Interviewer: The target is the bacterial nitrogen regulatory protein P-II: MKKIEAIIKPFKLDDVKDALQDIGIQGLTIFEAKGFGRQKGHTELYQGAEYVVDFLPKIKIEIIVEDQQVEAVVEAIQHAAYTGKIGDGKIFILPIDDIIRIRTKERGNNAL

The starting nanobody, numbered sequentially along its chain, is: EVQLVESGGGLVQAGGSLRLSCVASGISLSNNMNAWYRQPPGNERDWVATILEGVTDYADSVKGRFTVSRDNAKNTLYLQMNSLEPEDTATYYCWDFRGDIWGQGTLVTVSS

This is the structural model for those sequences.
Amino acid sequence: MKKIEAIIKPFKLDDVKDALQDIGIQGLTIFEAKGFGRQKGHTELYQGAEYVVDFLPKIKIEIIVEDQQVEAVVEAIQHAAYTGKIGDGKIFILPIDDIIRIRTKERGNNAL
Amino acid sequence: EVQLVESGGGLVQAGGSLRLSCVASGISLSNNMNAWYRQPPGNERDWVATILEGVTDYADSVKGRFTVSRDNAKNTLYLQMNSLEPEDTATYYCWDFRGDIWGQGTLVTVSS
Repeated sequence: MKKIEAIIKPFKLDDVKDALQDIGIQGLTIFEAKGFGRQKGHTELYQGAEYVVDFLPKIKIEIIVEDQQVEAVVEAIQHAAYTGKIGDGKIFILPIDDIIRIRTKERGNNAL
Repeated sequence: EVQLVESGGGLVQAGGSLRLSCVASGISLSNNMNAWYRQPPGNERDWVATILEGVTDYADSVKGRFTVSRDNAKNTLYLQMNSLEPEDTATYYCWDFRGDIWGQGTLVTVSS
């Protein structure tokens, strides 16, 4: 089992949701986030030097999938979230030991 | 019932200004991601601006002319639109991330 985390531009959320639905992924959890990165922002001065500081709204998506689903999910997210501009985000793939559905106490793939 | 209600649209000359409002009821806008979208006549809905706790981002076409803000005491999202162009003509919608809801829209018409 793997956890997929994706940081994406907020306006790409619907495209990613649709792409995941198309490959049979029904459940995902999303989080509001503020990202700092290389995107252009306002200019600040520090000790006489000028530099760019830019926190921007982002969305974090979390999905738990079976190992065989990982590549299909990653490709769906990457394609749907793509703009080609700086700030498209990143996808993280993390191993997880187990999943427990709180209501039923089901474990592993039965808890998906 | 949870609702978003947009207002402040109308007819304005190019170079003019408008301030749109989106009043939320049944949900709080505080500490939440909100956005403005617009749908030009005969076209798809386009992203305009996003706000999360004072952090903002804008579509390139409106940067420097539009400002998104929120008044938590009034539970209201705003879009200040300056230096309006005929290409800004659209129905403007507000969106709330947490409720995943849209308003019904307010029409803005910018004439030459």

Designer: Every structure and binding outcome here is a prediction, with no affinity measurement behind it.

Interviewer: The first step is L to R at position 52, in the binder's CDR2. The leucine rests against target E32, A33 and K34. What happens?

Designer: It is predicted to bind worse, and no reliable pose emerges. Arginine could pair with E32, but it also brings positive charge near K34 and may fit this patch less well than a hydrophobic side chain.

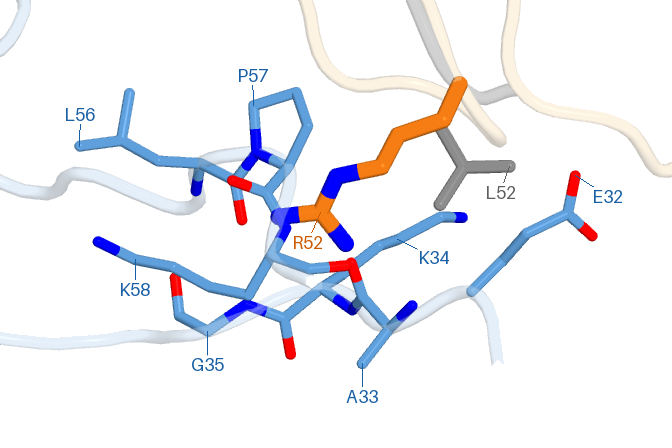
L to R at position 52, laid onto the earlier pose near target E32, A33 and K34, with the old side chain gray, the new one orange and target residues blue. Only one of the repeated predictions is pictured each time, with dashes for its possible hydrogen bonds; the text counts only contacts that most of the models share.

Interviewer: What about T to I at position 56? This CDR2 threonine only grazes target F55, L56 and P57.

Designer: The mutation is predicted to be tolerated, with no real gain. Isoleucine still just brushes L56 and P57, while binder T50 picks up target P10. Position 56 seems too peripheral for extra hydrophobicity to matter. The starting design remains the current lead.

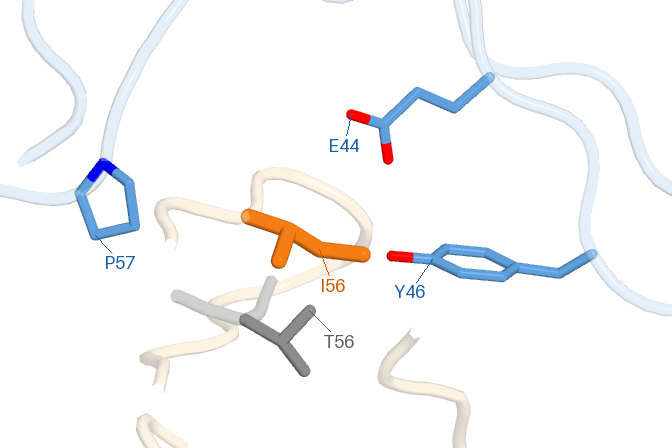
T to I at position 56, with target E44, Y46 and P57.

Interviewer: Next come L to W at position 52 and F to N at position 97. Binder L52 lies on target E32 through K34, and F97, in CDR3, on target I30, E32 and I59.

Designer: Predicted affinity falls, and the placement becomes uncertain. Tryptophan may be too large, or asparagine may give up useful hydrophobic packing. The pair doesn't tell us which.

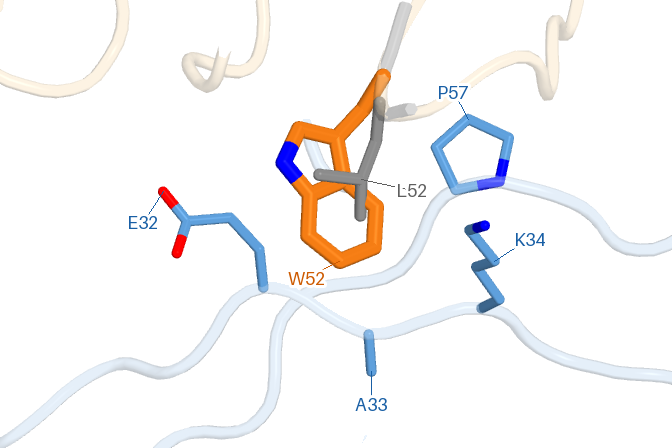
L to W at position 52, with target E32, A33, K34 and P57.

Interviewer: And L to I at position 52 with E to K at position 53? Next to that same leucine, binder E53 lies against target K34 and forms a salt bridge with it.

Designer: Together they are computed to be unfavorable, with no dependable pose. Lysine replaces an attraction to K34 with a likely repulsion, though isoleucine's branching near the backbone could also contribute.

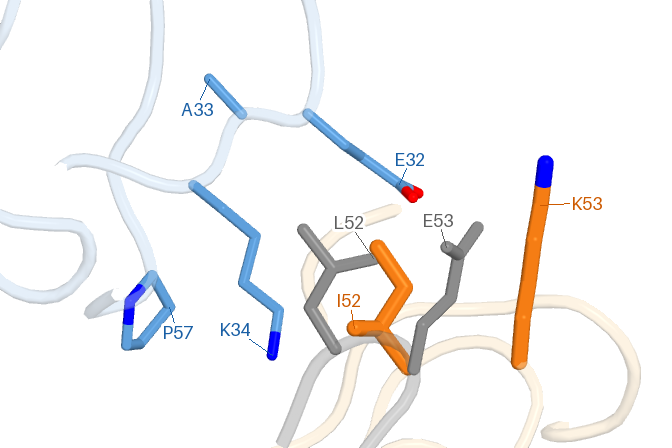
L to I at position 52 and E to K at position 53, with target E32, A33, K34 and P57.

Interviewer: How does R to N at position 98 fare? This CDR3 arginine makes only glancing contact with target E32.

Designer: It is expected to reduce affinity, and the complex is no longer modelled with confidence. So light a contact hardly explains that. Arginine might attract E32 at a distance or support its own loop.

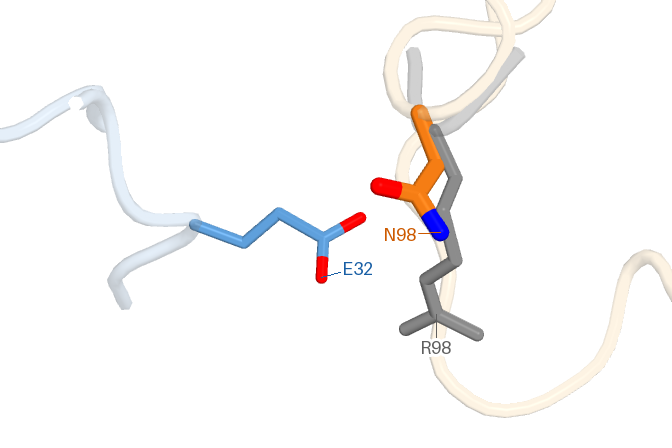
R to N at position 98, laid onto the earlier pose beside target E32.

Interviewer: Now take N to K at position 32 and D to E at position 57. Binder N32, in CDR1, skims target E32, while D57, in CDR2, sits against target L56 and P57.

Designer: Predicted affinity stays about level. The lysine forms a salt bridge with E32, but the glutamate keeps only L56, and binder D100 comes near the like-charged target D14. Gains and losses may cancel, and neither mutation is kept.

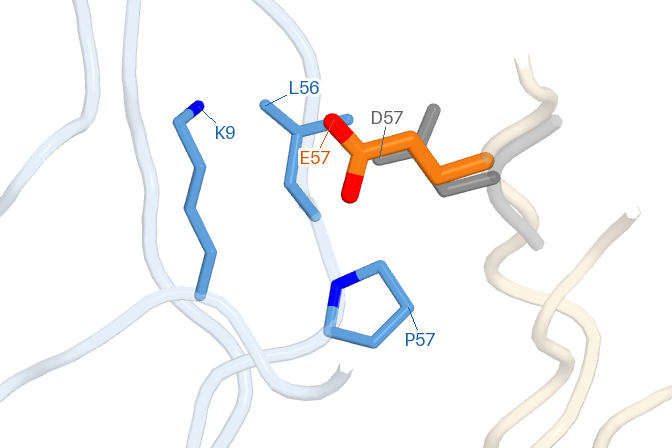
D to E at position 57, with target K9, L56 and P57.

Interviewer: What of N to S at position 31 with F to W at position 97? Binder N31, in CDR1, just reaches target E32, and F97 covers I30, E32 and I59.

Designer: This variant is predicted to bind worse and has no trustworthy pose. The larger ring may not fit where phenylalanine does, but I can't rule out the serine.

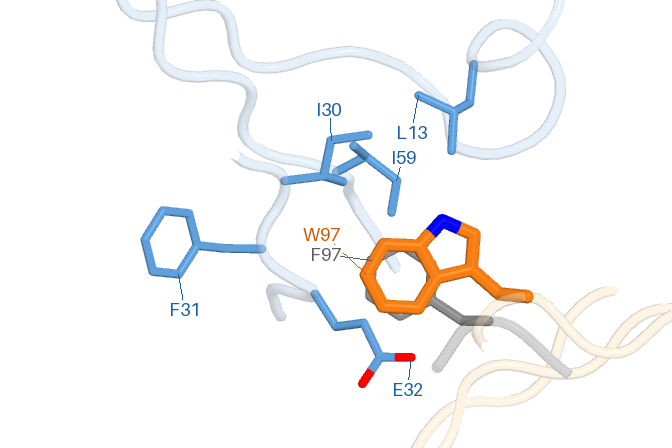
F to W at position 97, with target L13, I30, E32 and I59.

Interviewer: Then there is M to I at position 33. This CDR1 methionine nestles against target P10, E32 and I59, and makes a backbone hydrogen bond to E32.

Designer: That is predicted to be damaging, leaving the binding mode unresolved. Both residues are hydrophobic, so shape probably matters: methionine's long, flexible chain can reach where a shorter, branched one may not.

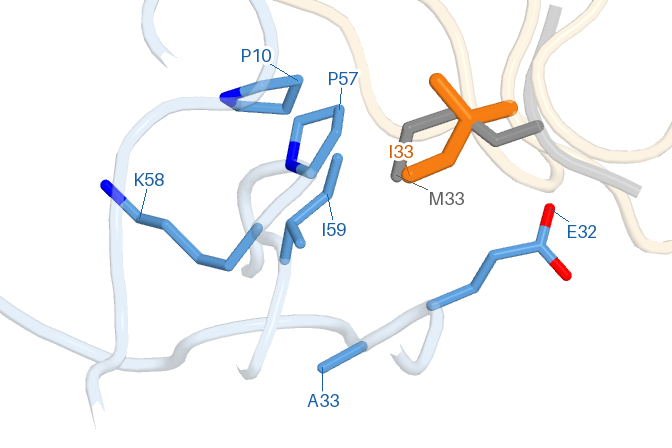
M to I at position 33, with target P10, E32 and I59.

Interviewer: How about T to F at position 50, where the CDR2 threonine contacts target P57?

Designer: Predicted affinity drops, with no convincing pose. Aromatic rings often stack well on proline, but there may be too little room for one here.

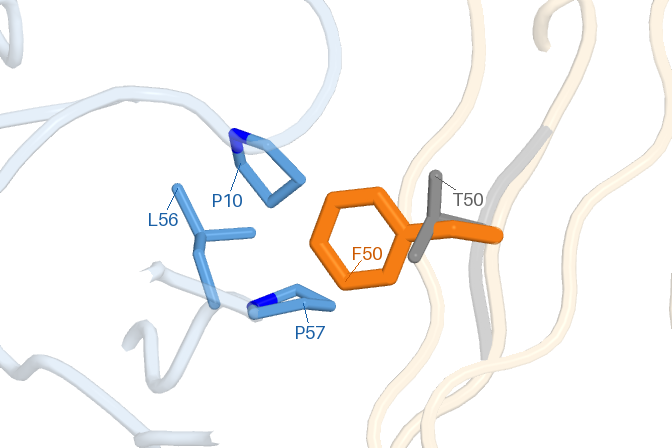
T to F at position 50, laid onto the earlier pose near target P10, L56 and P57.

Interviewer: Suppose we have T to D at position 50 and V to L at position 55. Binder T50 meets target P57, and V55, also in CDR2, fits against target K34, F55, L56 and P57.

Designer: The pair is computed to be unfavorable, and its pose is uncertain. Burying aspartate against proline could be costly, and leucine could crowd its neighbors. The starting design is still the current lead.

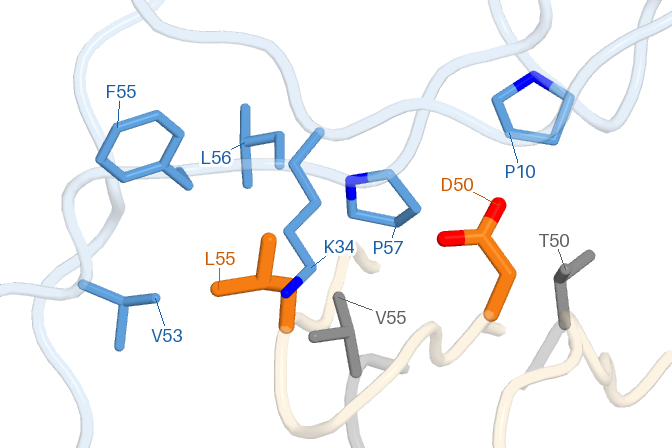
T to D at position 50 and V to L at position 55, with target P10, K34, F55, L56 and P57.

Interviewer: What about L to F at position 52 with V to A at position 55? The leucine contacts target E32 through K34, and the valine K34 and F55 through P57.

Designer: This design is predicted to bind far better and becomes the current lead. Binder F52 keeps leucine's partners and adds P57, while A55 retains all of valine's. Binder F97 also gains target L13, and R98 settles against E32. Perhaps the smaller alanine lets the ring lie closer to the target, but neither mutation is tested alone.

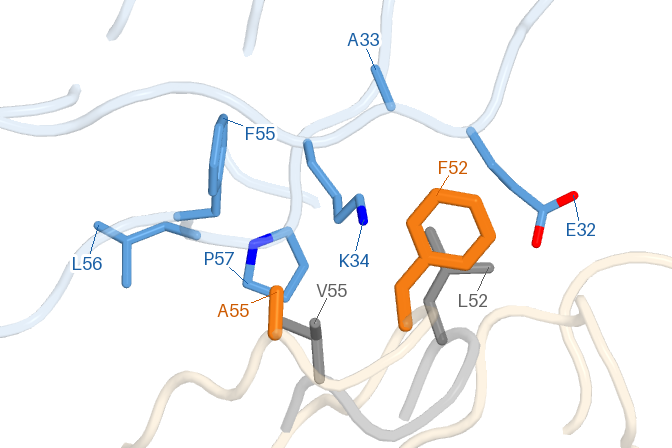
L to F at position 52 and V to A at position 55, with target E32 through K34 and F55 through P57.

Interviewer: On that design, consider A to L at position 55 and F to G at position 97. The alanine touches target K34 and F55 through P57, and the phenylalanine L13, I30, E32 and I59.

Designer: Predicted affinity falls sharply, and no clear pose remains. Leucine may overfill a tight spot, while glycine removes the ring altogether and could loosen CDR3. Either might account for it.

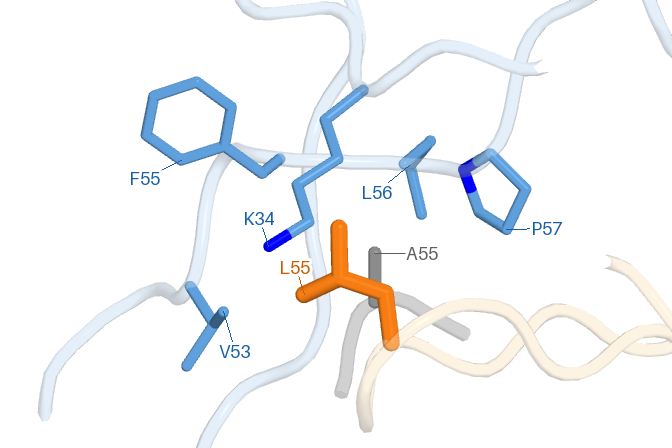
A to L at position 55, with target K34, F55, L56 and P57.

Interviewer: Next is D to R at position 100, a CDR3 residue with no consistent target contact.

Designer: It is expected to enhance affinity, and joins the current lead. Arginine forms a salt bridge with target D14, which aspartate would tend to repel, and that probably explains the gain. There are trade-offs: binder F97 gains P10 but leaves I30 and E32, and binder M33 loses its backbone hydrogen bond.

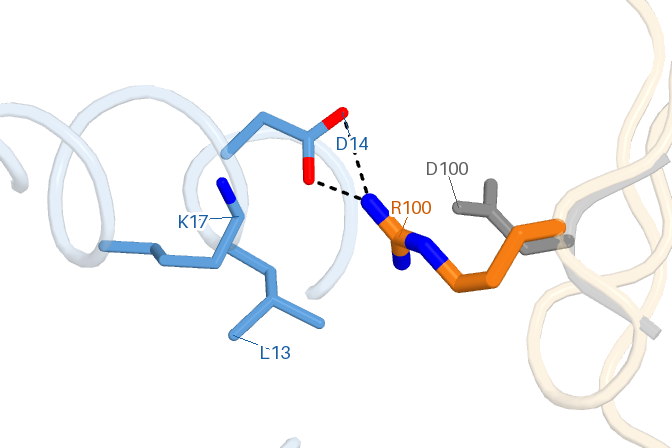
D to R at position 100, with the old binder laid onto the new pose near target L13, D14 and K17.

Interviewer: And N to M at position 34, in CDR1, with G to A at position 99, in CDR3? Neither binder residue regularly touches the target.

Designer: The pair is predicted to be advantageous, so both enter the current lead. The contacts don't explain why: neither new residue engages the target steadily, and binder E53 loses its packing against target K34. Better internal packing or a stiffer CDR3 is possible, but speculative.

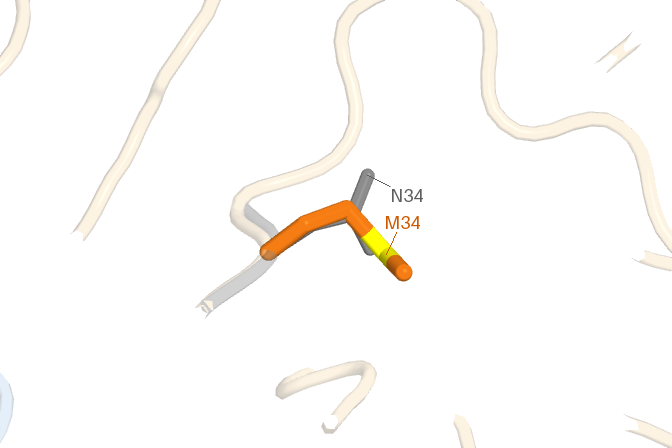
N to M at position 34, with no target residue close enough to be drawn.

Interviewer: What happens with A to M at position 55 and F to M at position 97? Binder A55 still meets target K34 and F55 through P57, and F97 now rests on P10 and I59.

Designer: The variant is predicted to bind much worse. Binder M55 reaches only the partners alanine already has, M97 merely brushes P10, L13 and E32, and binder T50 loses its hold on P10. Losing the ring's packing is a plausible cause, though bulk at 55 may share the blame.

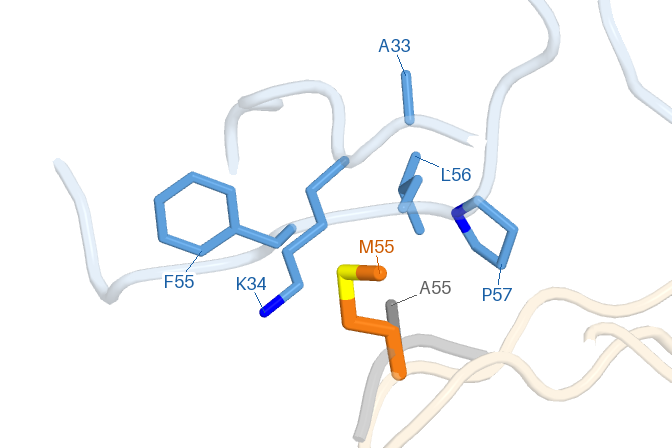
A to M at position 55, with target A33, K34, F55, L56 and P57.

Interviewer: Take M to N at position 33 and A to W at position 55. The methionine lies against target P10, E32 and I59, and the alanine against K34 and F55 through P57.

Designer: They are computed to be strongly unfavorable, with no credible pose. Asparagine is short and polar for a largely hydrophobic site, and tryptophan may simply not fit. Their effects can't be separated.

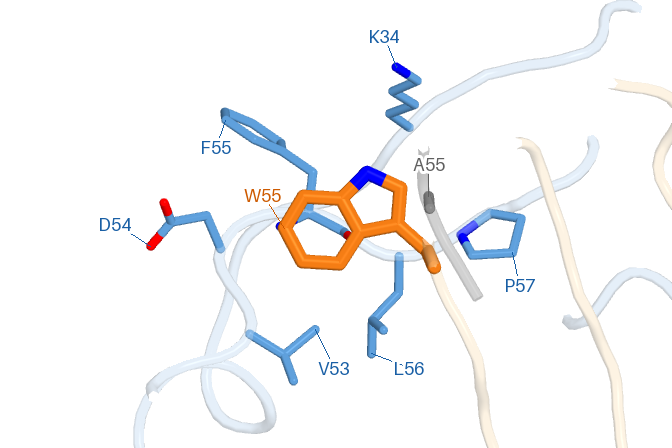
A to W at position 55, with target K34 and V53 through P57.

Interviewer: How does T to W at position 50 do? In the current lead, the threonine contacts target P10 and P57.

Designer: Predicted affinity falls steeply, and the binder shifts. Tryptophan lands on target F11 and L56. In the binder's framework, Y37 packs against F11 and hydrogen bonds to its backbone, and W47 reaches target T83. But binder M33 loses E32 and I59, and F52 loses E32. The bulky ring seems to push the binder off its central contacts.

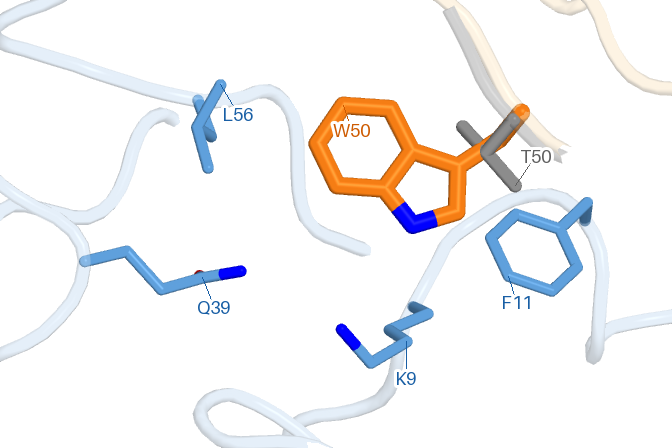
T to W at position 50, with the old binder laid onto the new pose near target K9, F11, Q39 and L56.

Interviewer: Which design comes out best overall?

Designer: The one that adds M34, F52, A55, A99 and R100 to the starting nanobody: EVQLVESGGGLVQAGGSLRLSCVASGISLSNNMMAWYRQPPGNERDWVATIFEGATDYADSVKGRFTVSRDNAKNTLYLQMNSLEPEDTATYYCWDFRARIWGQGTLVTVSS

It is predicted to bind far better than the start, though its modelled interface is only moderately confident.

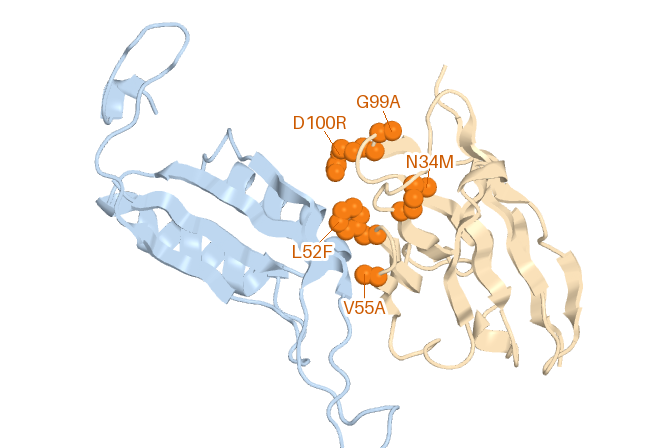
The final complex, with the target pale blue, the binder pale orange and the side chains that differ from the start as orange spheres.

Interviewer: So what does this target want from a binder?

Designer: The predictions favor closely fitted hydrophobic packing, with complementary charges around it. On the binder, that means a flexible methionine at 33 against target P10, E32 and I59, phenylalanine at 97 on P10 and I59, and a small, uncharged threonine at 50 against P10 and P57. Phenylalanine at 52 with alanine at 55 suits the target's E32 to K34 and F55 to P57 stretches.

Binder R100 pairs with target D14, despite lying near K17, and binder E53 pairs with target K34. In the framework, W47 rests on target F11 and D60 pairs with target K85, though neither is varied. Binder R98 is worth keeping, as are M34 and A99 together, for less clear reasons.

The predictions argue against aromatic bulk at 50, arginine at 52 and isoleucine at 33. They also disfavor enlarging 55, replacing F97 or reversing the charge at 53, although those warnings rest only on paired mutations.